User: How can a nanobody grip a patch of helices and loop where greasy side chains lie among charged ones, without leaving a charge poorly paired? The target is an actinomycete protein containing a phosphoserine phosphatase RsbU N-terminal domain.

Target: MTAHADLLRDYRSAFLRHLSRHEESSLTAGYQLGRGALAAGQSLLEVVRVHHEVLVEVLVDGPADEVPEVARAASDFLTEVLASYDMARRG

Starting nanobody: QVQLQESGGGLVQAGGSLRLSCAASGNLSSFLLVGWYRQAPGKEREFVAGIYGSLPNYADSVKGRFTISRDNAKNTVYLQMNSLKPEDTAVYYCAAFSGSTRQYYWGQGTQVTVSS

This is the structural model for those sequences.
């Protein structure tokens, strides 16, 4: 549906921008994406499913010797995206 | 350990097109990302377009107007800029990023000026 396609598009863009920025210390795009997705009522499971879809796309098309760096970056990025969901579920 | 050289910048009227090229001294396909940033006077350098493997990504302000592509045989990355607007005026920089060395490599920049 349109909501899934919009999330996928936005997630892909933010994740690829994260990979192209400097160090992992600046993860603002992931956090903002997660806040927006939560505010829009998108489920945590749909966000995680989108994450995995994008990760697969990146790993298939990227240089093989960059796989460890992509995996580390993906872990950091997903953690930031889910921060708002984690806070909300504690309530 | 890679040198990047941009070309194709210039002056163009609004609505026009330009094609930027970036030739590299090293194998571009070994980089995690190759792409383009731009910096207008008095503004911060901003992302324009990048390729991760074969996956293109674009800033919202250029989607539908700009197309990034790569020619591995020529070790060159291109930015096709269509429907240019005065706000596209900036110095455009080619960039390559290596995750394994955690280094960005930058070209010297090429000026693009879009007259109204």
């Amino acid at each position: 549906m349109t909501a899934h396609a919009d999330l996928l598009r936005d997630y892909r863009s933010a994740f690829l921008r994260h990979l192209s920025r400097h160090e992992e210390s600046s993860l603002t795009a992931g956090y903002q994406l997660g806040r927006g997705a939560l505010a829009a009522g998108q489920s945590l499971l749909e966000v995680v499913r989108v994450h995995h879809e994008v990760l697969v796309e990146v790993l298939v098309d990227g240089p093989a010797d960059e796989v460890p760096e992509v995996a580390r970056a993906a872990s950091d990025f997903l953690t930031e995206v889910l921060a708002s969901y984690d806070m909300a579920r504690r309530g | 350990q890679v040198q990047l050289q941009e070309s194709g910048g210039g002056l163009v009227q609004a609505g026009g097109s330009l094609r930027l090229s970036c030739a590299a001294s090293g194998n571009l396909s070994s980089f995690l990302l190759v792409g383009w940033y731009r910096q207008a006077p008095g503004k911060e350098r901003e992302f324009v377009a990048g390729i991760y493997g074969s996956l293109p990504n674009y800033a919202d302000s250029v989607k539908g107007r700009f197309t990034i592509s790569r020619d591995n045989a020529k070790n060159t990355v291109y930015l096709q800029m269509n429907s240019l607007k005065p706000e596209d005026t900036a110095v455009y920089y080619c960039a390559a990023f290596s995750g394994s060395t955690r280094q960005y490599y930058w070209g010297q920049g090429t000026q693009v000026t879009v007259s109204s």

Advisor: It needs both packing and polar partners. With each chain numbered sequentially, the nanobody's CDR2 starts against target Ser13, Leu16 and Asp61, while CDR1 and CDR3 reach target Glu66. All structures and binding outcomes here are computed predictions, not measurements. Each trial is compared with the template, the best design so far.

User: What does L32P/S98I do to the starting nanobody?

Advisor: It scores far below the template. Binder Leu32 in CDR1 had packed against target Glu66, which Ser98 in CDR3 only grazed. The variant has no reliable placement, and either mutation could be responsible.

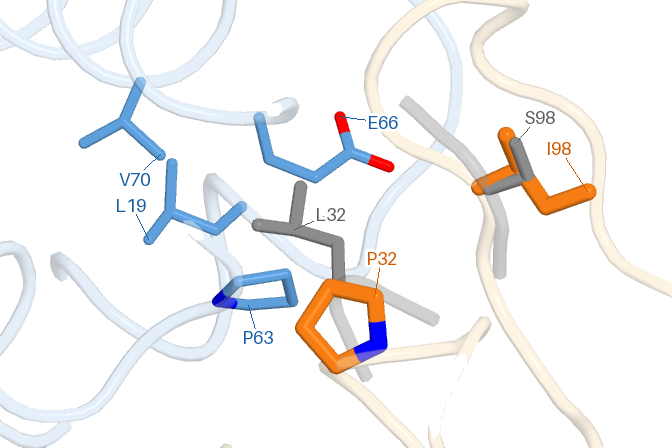
L32P/S98I overlaid on the earlier pose, with old side chains gray, new ones orange, and target Leu19, Pro63, Glu66 and Val70 blue. Dashes in these pictures mark polar contacts in a single prediction; the text counts only contacts that most of the models share.

User: And S54I/Y58V, in CDR2?

Advisor: The pair scores about level, so the template stays. Binder Ile54 keeps serine's packing on target Asp61 without its hydrogen bond, and Val58 loses tyrosine's faint touch on target Ser13. Neither lost contact seems essential.

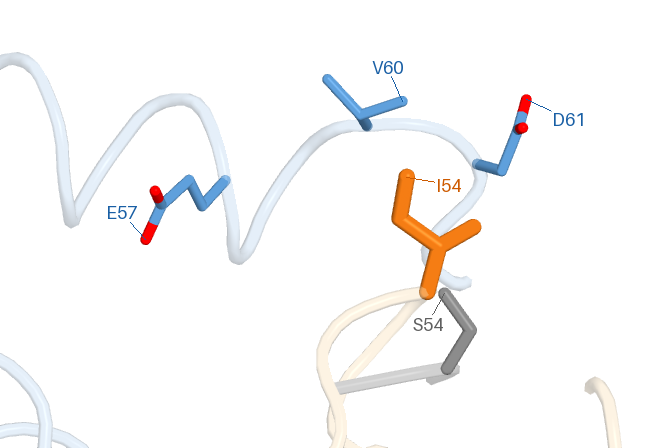
S54I beside target Glu57, Val60 and Asp61.

User: What about L32Y?

Advisor: That scores far below the template. Leucine's packing on target Glu66 gives way to an uncertain pose, perhaps because the larger ring does not fit.

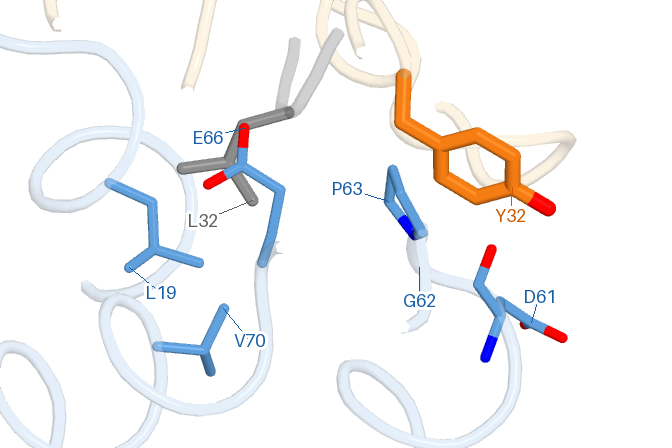
L32Y overlaid on the earlier pose, near target Leu19, Glu66 and Val70.

User: How does F31Y/S98E fare?

Advisor: It scores above the template and replaces it. Before and after, binder position 31 only brushes target Pro63, and position 98 only brushes Glu66. These contacts do not explain the gain, and neither mutation can be credited alone.

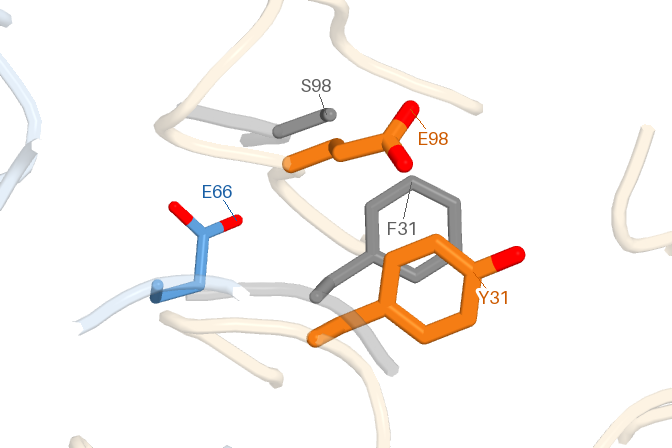
F31Y/S98E with target Glu66.

User: What happens with G99L in CDR3?

Advisor: The variant scores far below the new template. Binder Gly99 had hydrogen-bonded to target Glu66 through its backbone. With leucine, no dependable pose emerges on this template, leaving the cause unclear.

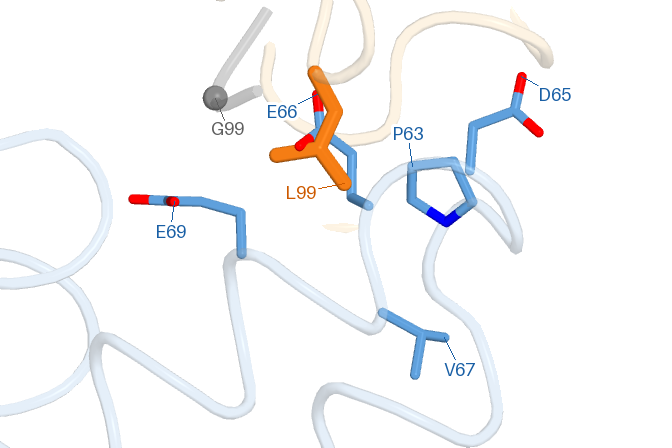
G99L overlaid on the earlier pose, near target Asp65, Glu66 and Glu69.

User: And N57D in CDR2?

Advisor: This scores above the template and is carried forward. Binder Asn57 hydrogen-bonded to target Ser13 and packed on Leu16. Aspartate loses the bond to Ser13's backbone but keeps the other contacts, packs on Ser13 and forms a salt bridge with target Arg17. That charge pairing plausibly explains the gain.

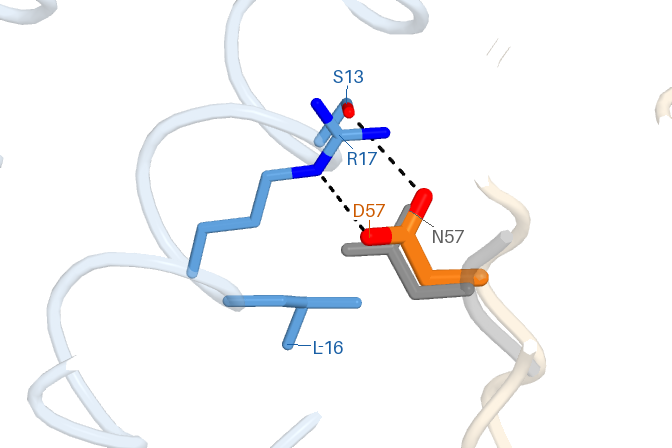
N57D with target Ser13, Leu16 and Arg17.

User: What comes of D57L/F97N/G99L?

Advisor: Together they score far below the template. Binder Leu57 packs on target Leu16 and Arg17, giving up the salt bridge and the Ser13 hydrogen bond. In CDR3, Asn97 loses phenylalanine's packing on target Ser20 and Arg21. Leu99 keeps the backbone bond and adds packing on target Glu69 and Val70, but binder Glu98 now lies near the like-charged Glu66. Several of these changes could contribute.

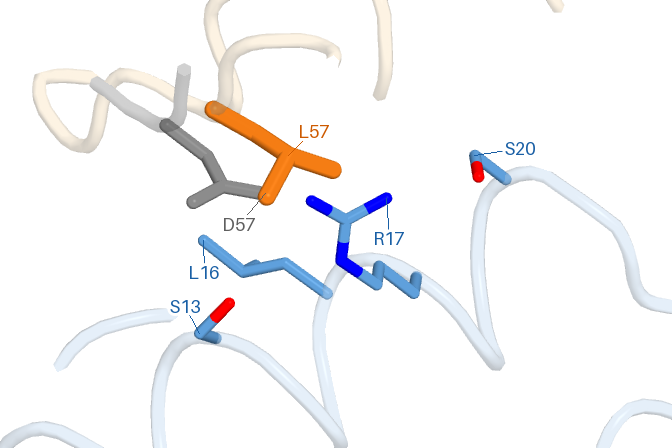
D57L beside target Ser13, Leu16, Arg17 and Ser20.

User: How about Y31W/A59V/G99A?

Advisor: Again the design scores far below the template, with no trustworthy pose. Binder Tyr31 and Ala59 had only skimmed target Pro63 and Arg17, respectively, while Gly99 bonded to Glu66. No single mutation can be blamed.

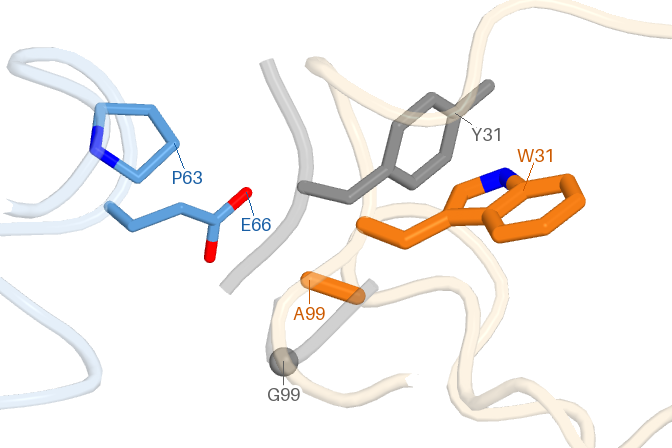
G99A and Y31W with target Pro63 and Glu66.

User: And Y31N alone?

Advisor: It scores far below the template and cannot be placed confidently. Binder Tyr31's slight contact with target Pro63 does not explain this, though the ring might help shape CDR1.

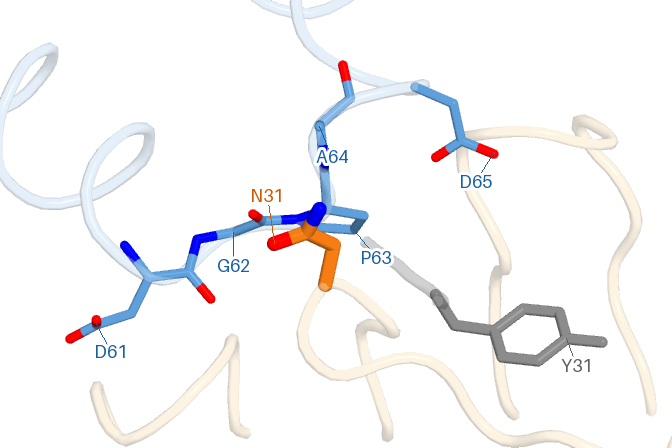
Y31N overlaid on the earlier pose, beside the target stretch from Asp61 to Asp65.

User: What does Y52A/Y58Q/G99N do?

Advisor: This combination scores far below the template. Binder Tyr52 in CDR2 had packed on and hydrogen-bonded to target Leu16 and Ser20, while the backbones of Tyr58 and Gly99 bonded to target Arg17 and Glu66. Losing the Tyr52 ring is a plausible cause, but the mutations are not separated and the pose is unresolved.

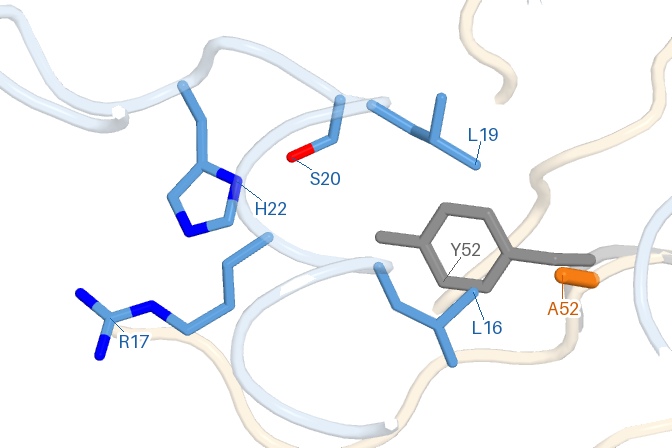
Y52A near target Leu16, Leu19 and Ser20.

User: What about S30N in CDR1?

Advisor: It scores on a par with the template, which stays. Serine and asparagine both merely graze target Pro63, so little changes.

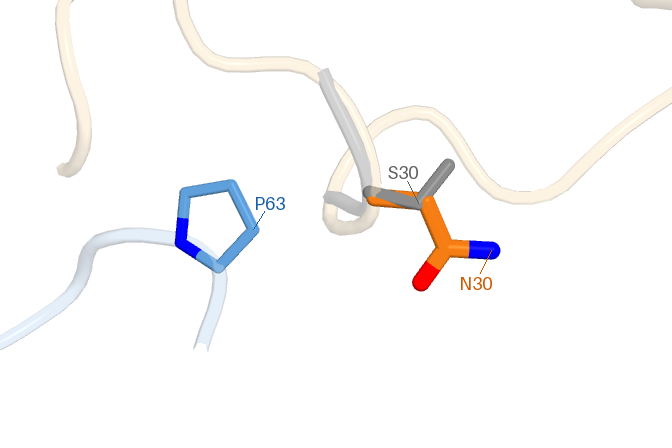
S30N beside target Pro63.

User: And G99L alone, now that the template carries Asp57?

Advisor: This time it scores about level and is not kept. Binder Leu99 retains the backbone bond to target Glu66 and packs on Leu19, Glu69 and Val70, while binder Ser100 gains a bond to Glu66. However, binder Leu32 loses Glu66 and Val70, and Phe97 loses Arg21, so gains and losses may cancel. Leucine can fit here, and its effect appears to depend on the surrounding sequence.

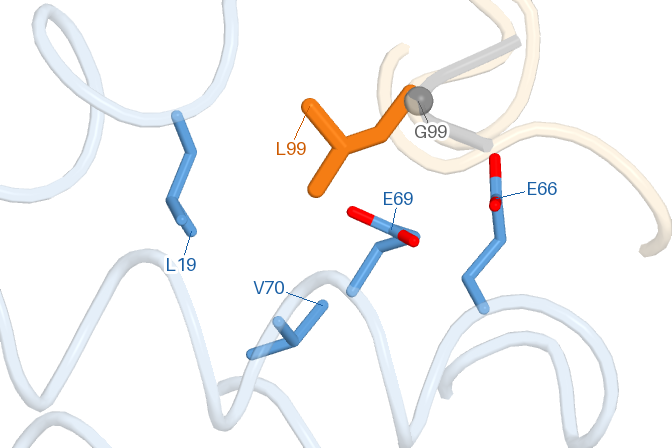
G99L among target Leu19, Glu66, Glu69 and Val70.

User: What happens with Y104F in CDR3?

Advisor: The mutation scores below the template. Binder Tyr104 hydrogen-bonded to the backbone of target Ser20, whereas phenylalanine only brushes Ser20 and His22. The missing hydroxyl is the likely cost.

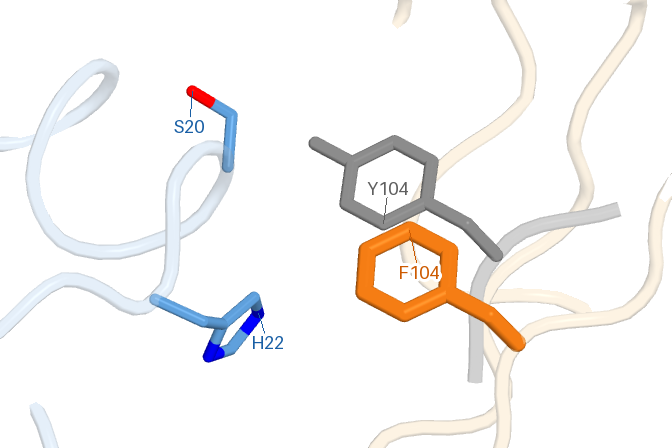
Y104F with target Ser20 and His22.

User: How does S30W/Y52S compare?

Advisor: It scores below the template. Binder Trp30, like serine, hardly meets target Pro63. Ser52 loses tyrosine's packing and hydrogen bonds at target Leu16 and Ser20, keeping only a light touch on Leu16 and Val58. That points toward position 52, without isolating it.

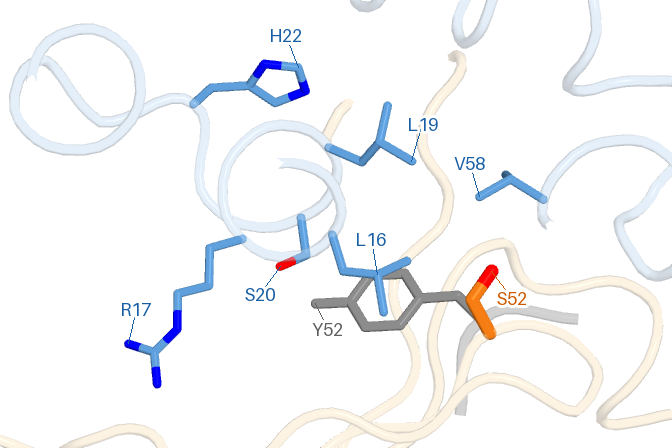
Y52S near target Leu16, Ser20 and Val58.

User: And L32H?

Advisor: Histidine scores far below the template, with no settled pose. Binder Leu32 had packed on target Leu19, Glu66 and Val70. Since proline, tyrosine and histidine all appear in variants that lose the pose, this largely greasy spot seems to suit leucine's shape.

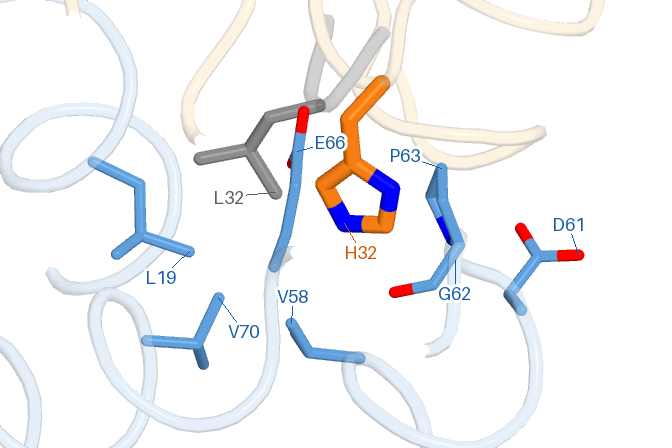
L32H overlaid on the earlier pose, near target Leu19, Glu66 and Val70.

User: What about L55F in CDR2?

Advisor: That scores far below the template. Binder Leu55 packed on target Arg12, Leu16 and Glu57. Phenylalanine keeps Arg12 and Glu57 but trades Leu16 for Asp61, and binder Lys63 ends up near the like-charged target Arg17. The ring probably fits poorly, sacrificing a hydrophobic contact.

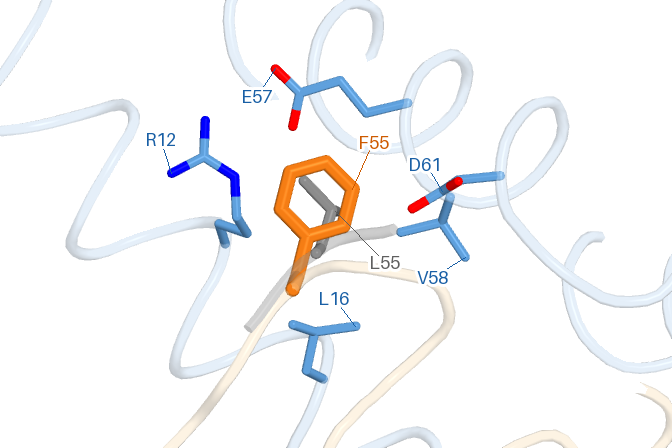
L55F among target Arg12, Leu16, Glu57 and Asp61.

User: What does D57L/E98R/G99L do?

Advisor: It scores above the template and takes its place. Where binder Glu98 only grazed target Glu66, Arg98 forms salt bridges with both Asp65 and Glu66. Leu99 keeps its backbone bond and packs on target Glu69 and Val70, and binder Ser100 gains a bond to Glu66. Leu57 exchanges aspartate's polar bonds for packing along target Ser13, Leu16 and Arg17.

Both leucines were also in D57L/F97N/G99L, so the contrast lies in keeping Phe97 and introducing Arg98. A positive charge facing two acids plausibly helps, although E98R is never tested alone.

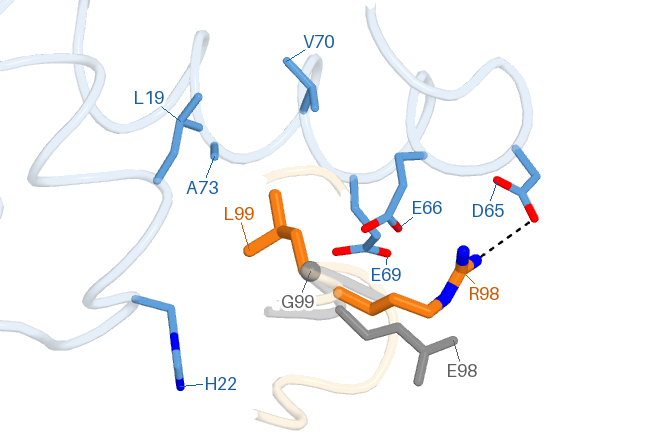
G99L and E98R near target Asp65, Glu66, Glu69 and Val70.

User: And Y52I/L55R/L99N?

Advisor: These score far below the new template. Binder Ile52 keeps packing on target Leu16 but loses the hydrogen bond and the Ser20 contact. Arg55 gains a salt bridge with target Glu57, yet sits near the positive Arg12 and leaves Leu16 and Val58. Asn99 keeps only the backbone bond to Glu66. All three shed packing, so the cost may be shared.

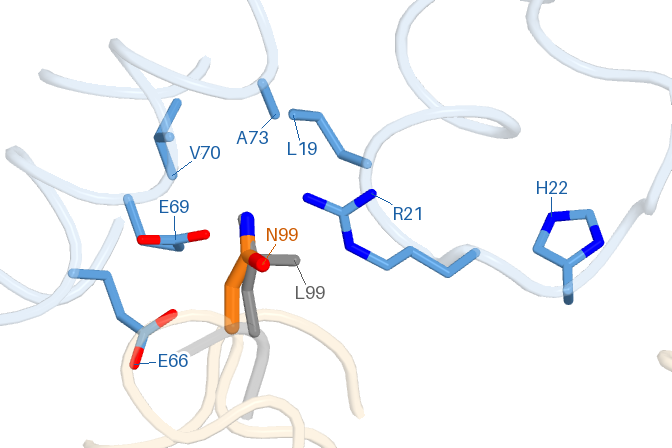
L99N near target Glu66, Glu69 and Val70.

User: Which design is best overall?

Advisor: The one from the D57L/E98R/G99L trial, which differs from the start by F31Y/N57L/S98R/G99L. It scores far above the starting nanobody, with a confidently predicted interface.

Final nanobody: QVQLQESGGGLVQAGGSLRLSCAASGNLSSYLLVGWYRQAPGKEREFVAGIYGSLPLYADSVKGRFTISRDNAKNTVYLQMNSLKPEDTAVYYCAAFRLSTRQYYWGQGTQVTVSS

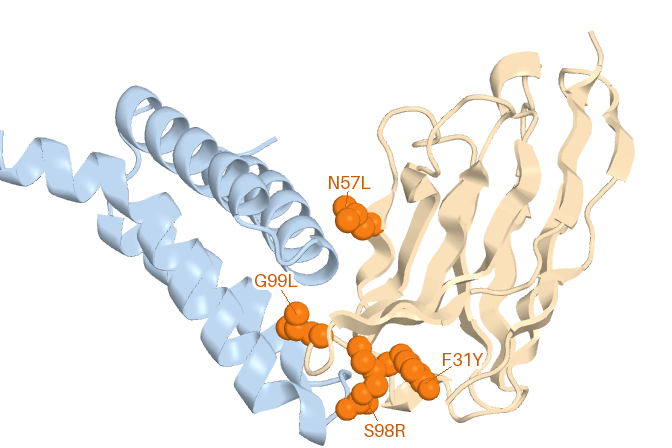
The final complex, with the target pale blue, the binder pale orange and side chains that differ from the start as orange spheres.

User: So what does this target want from a binder?

Advisor: The predictions favor leucines on its greasy patches, with polar partners alongside. Binder Leu32 covers target Leu19 and Val70, and Leu55 covers Leu16 and Val58. Tyrosines at binder positions 52 and 104 hydrogen-bond to the target backbone at Leu16 and Ser20, and Phe97 packs on Ser20. The acidic Asp65 and Glu66 appear to suit binder Arg98, supported by backbone bonds from positions 99 and 100 to Glu66.

Some choices depend on context: binder position 57 can use aspartate to pair with target Arg17, while leucines at 57 and 99 are favored in combination with Phe97 and Arg98. The predictions argue for keeping a ring at binder position 31, and against rings at 32 or 55, stripping the hydroxyl from Tyr104 and, less certainly, shrinking Tyr52 or placing a positive charge beside target Arg12.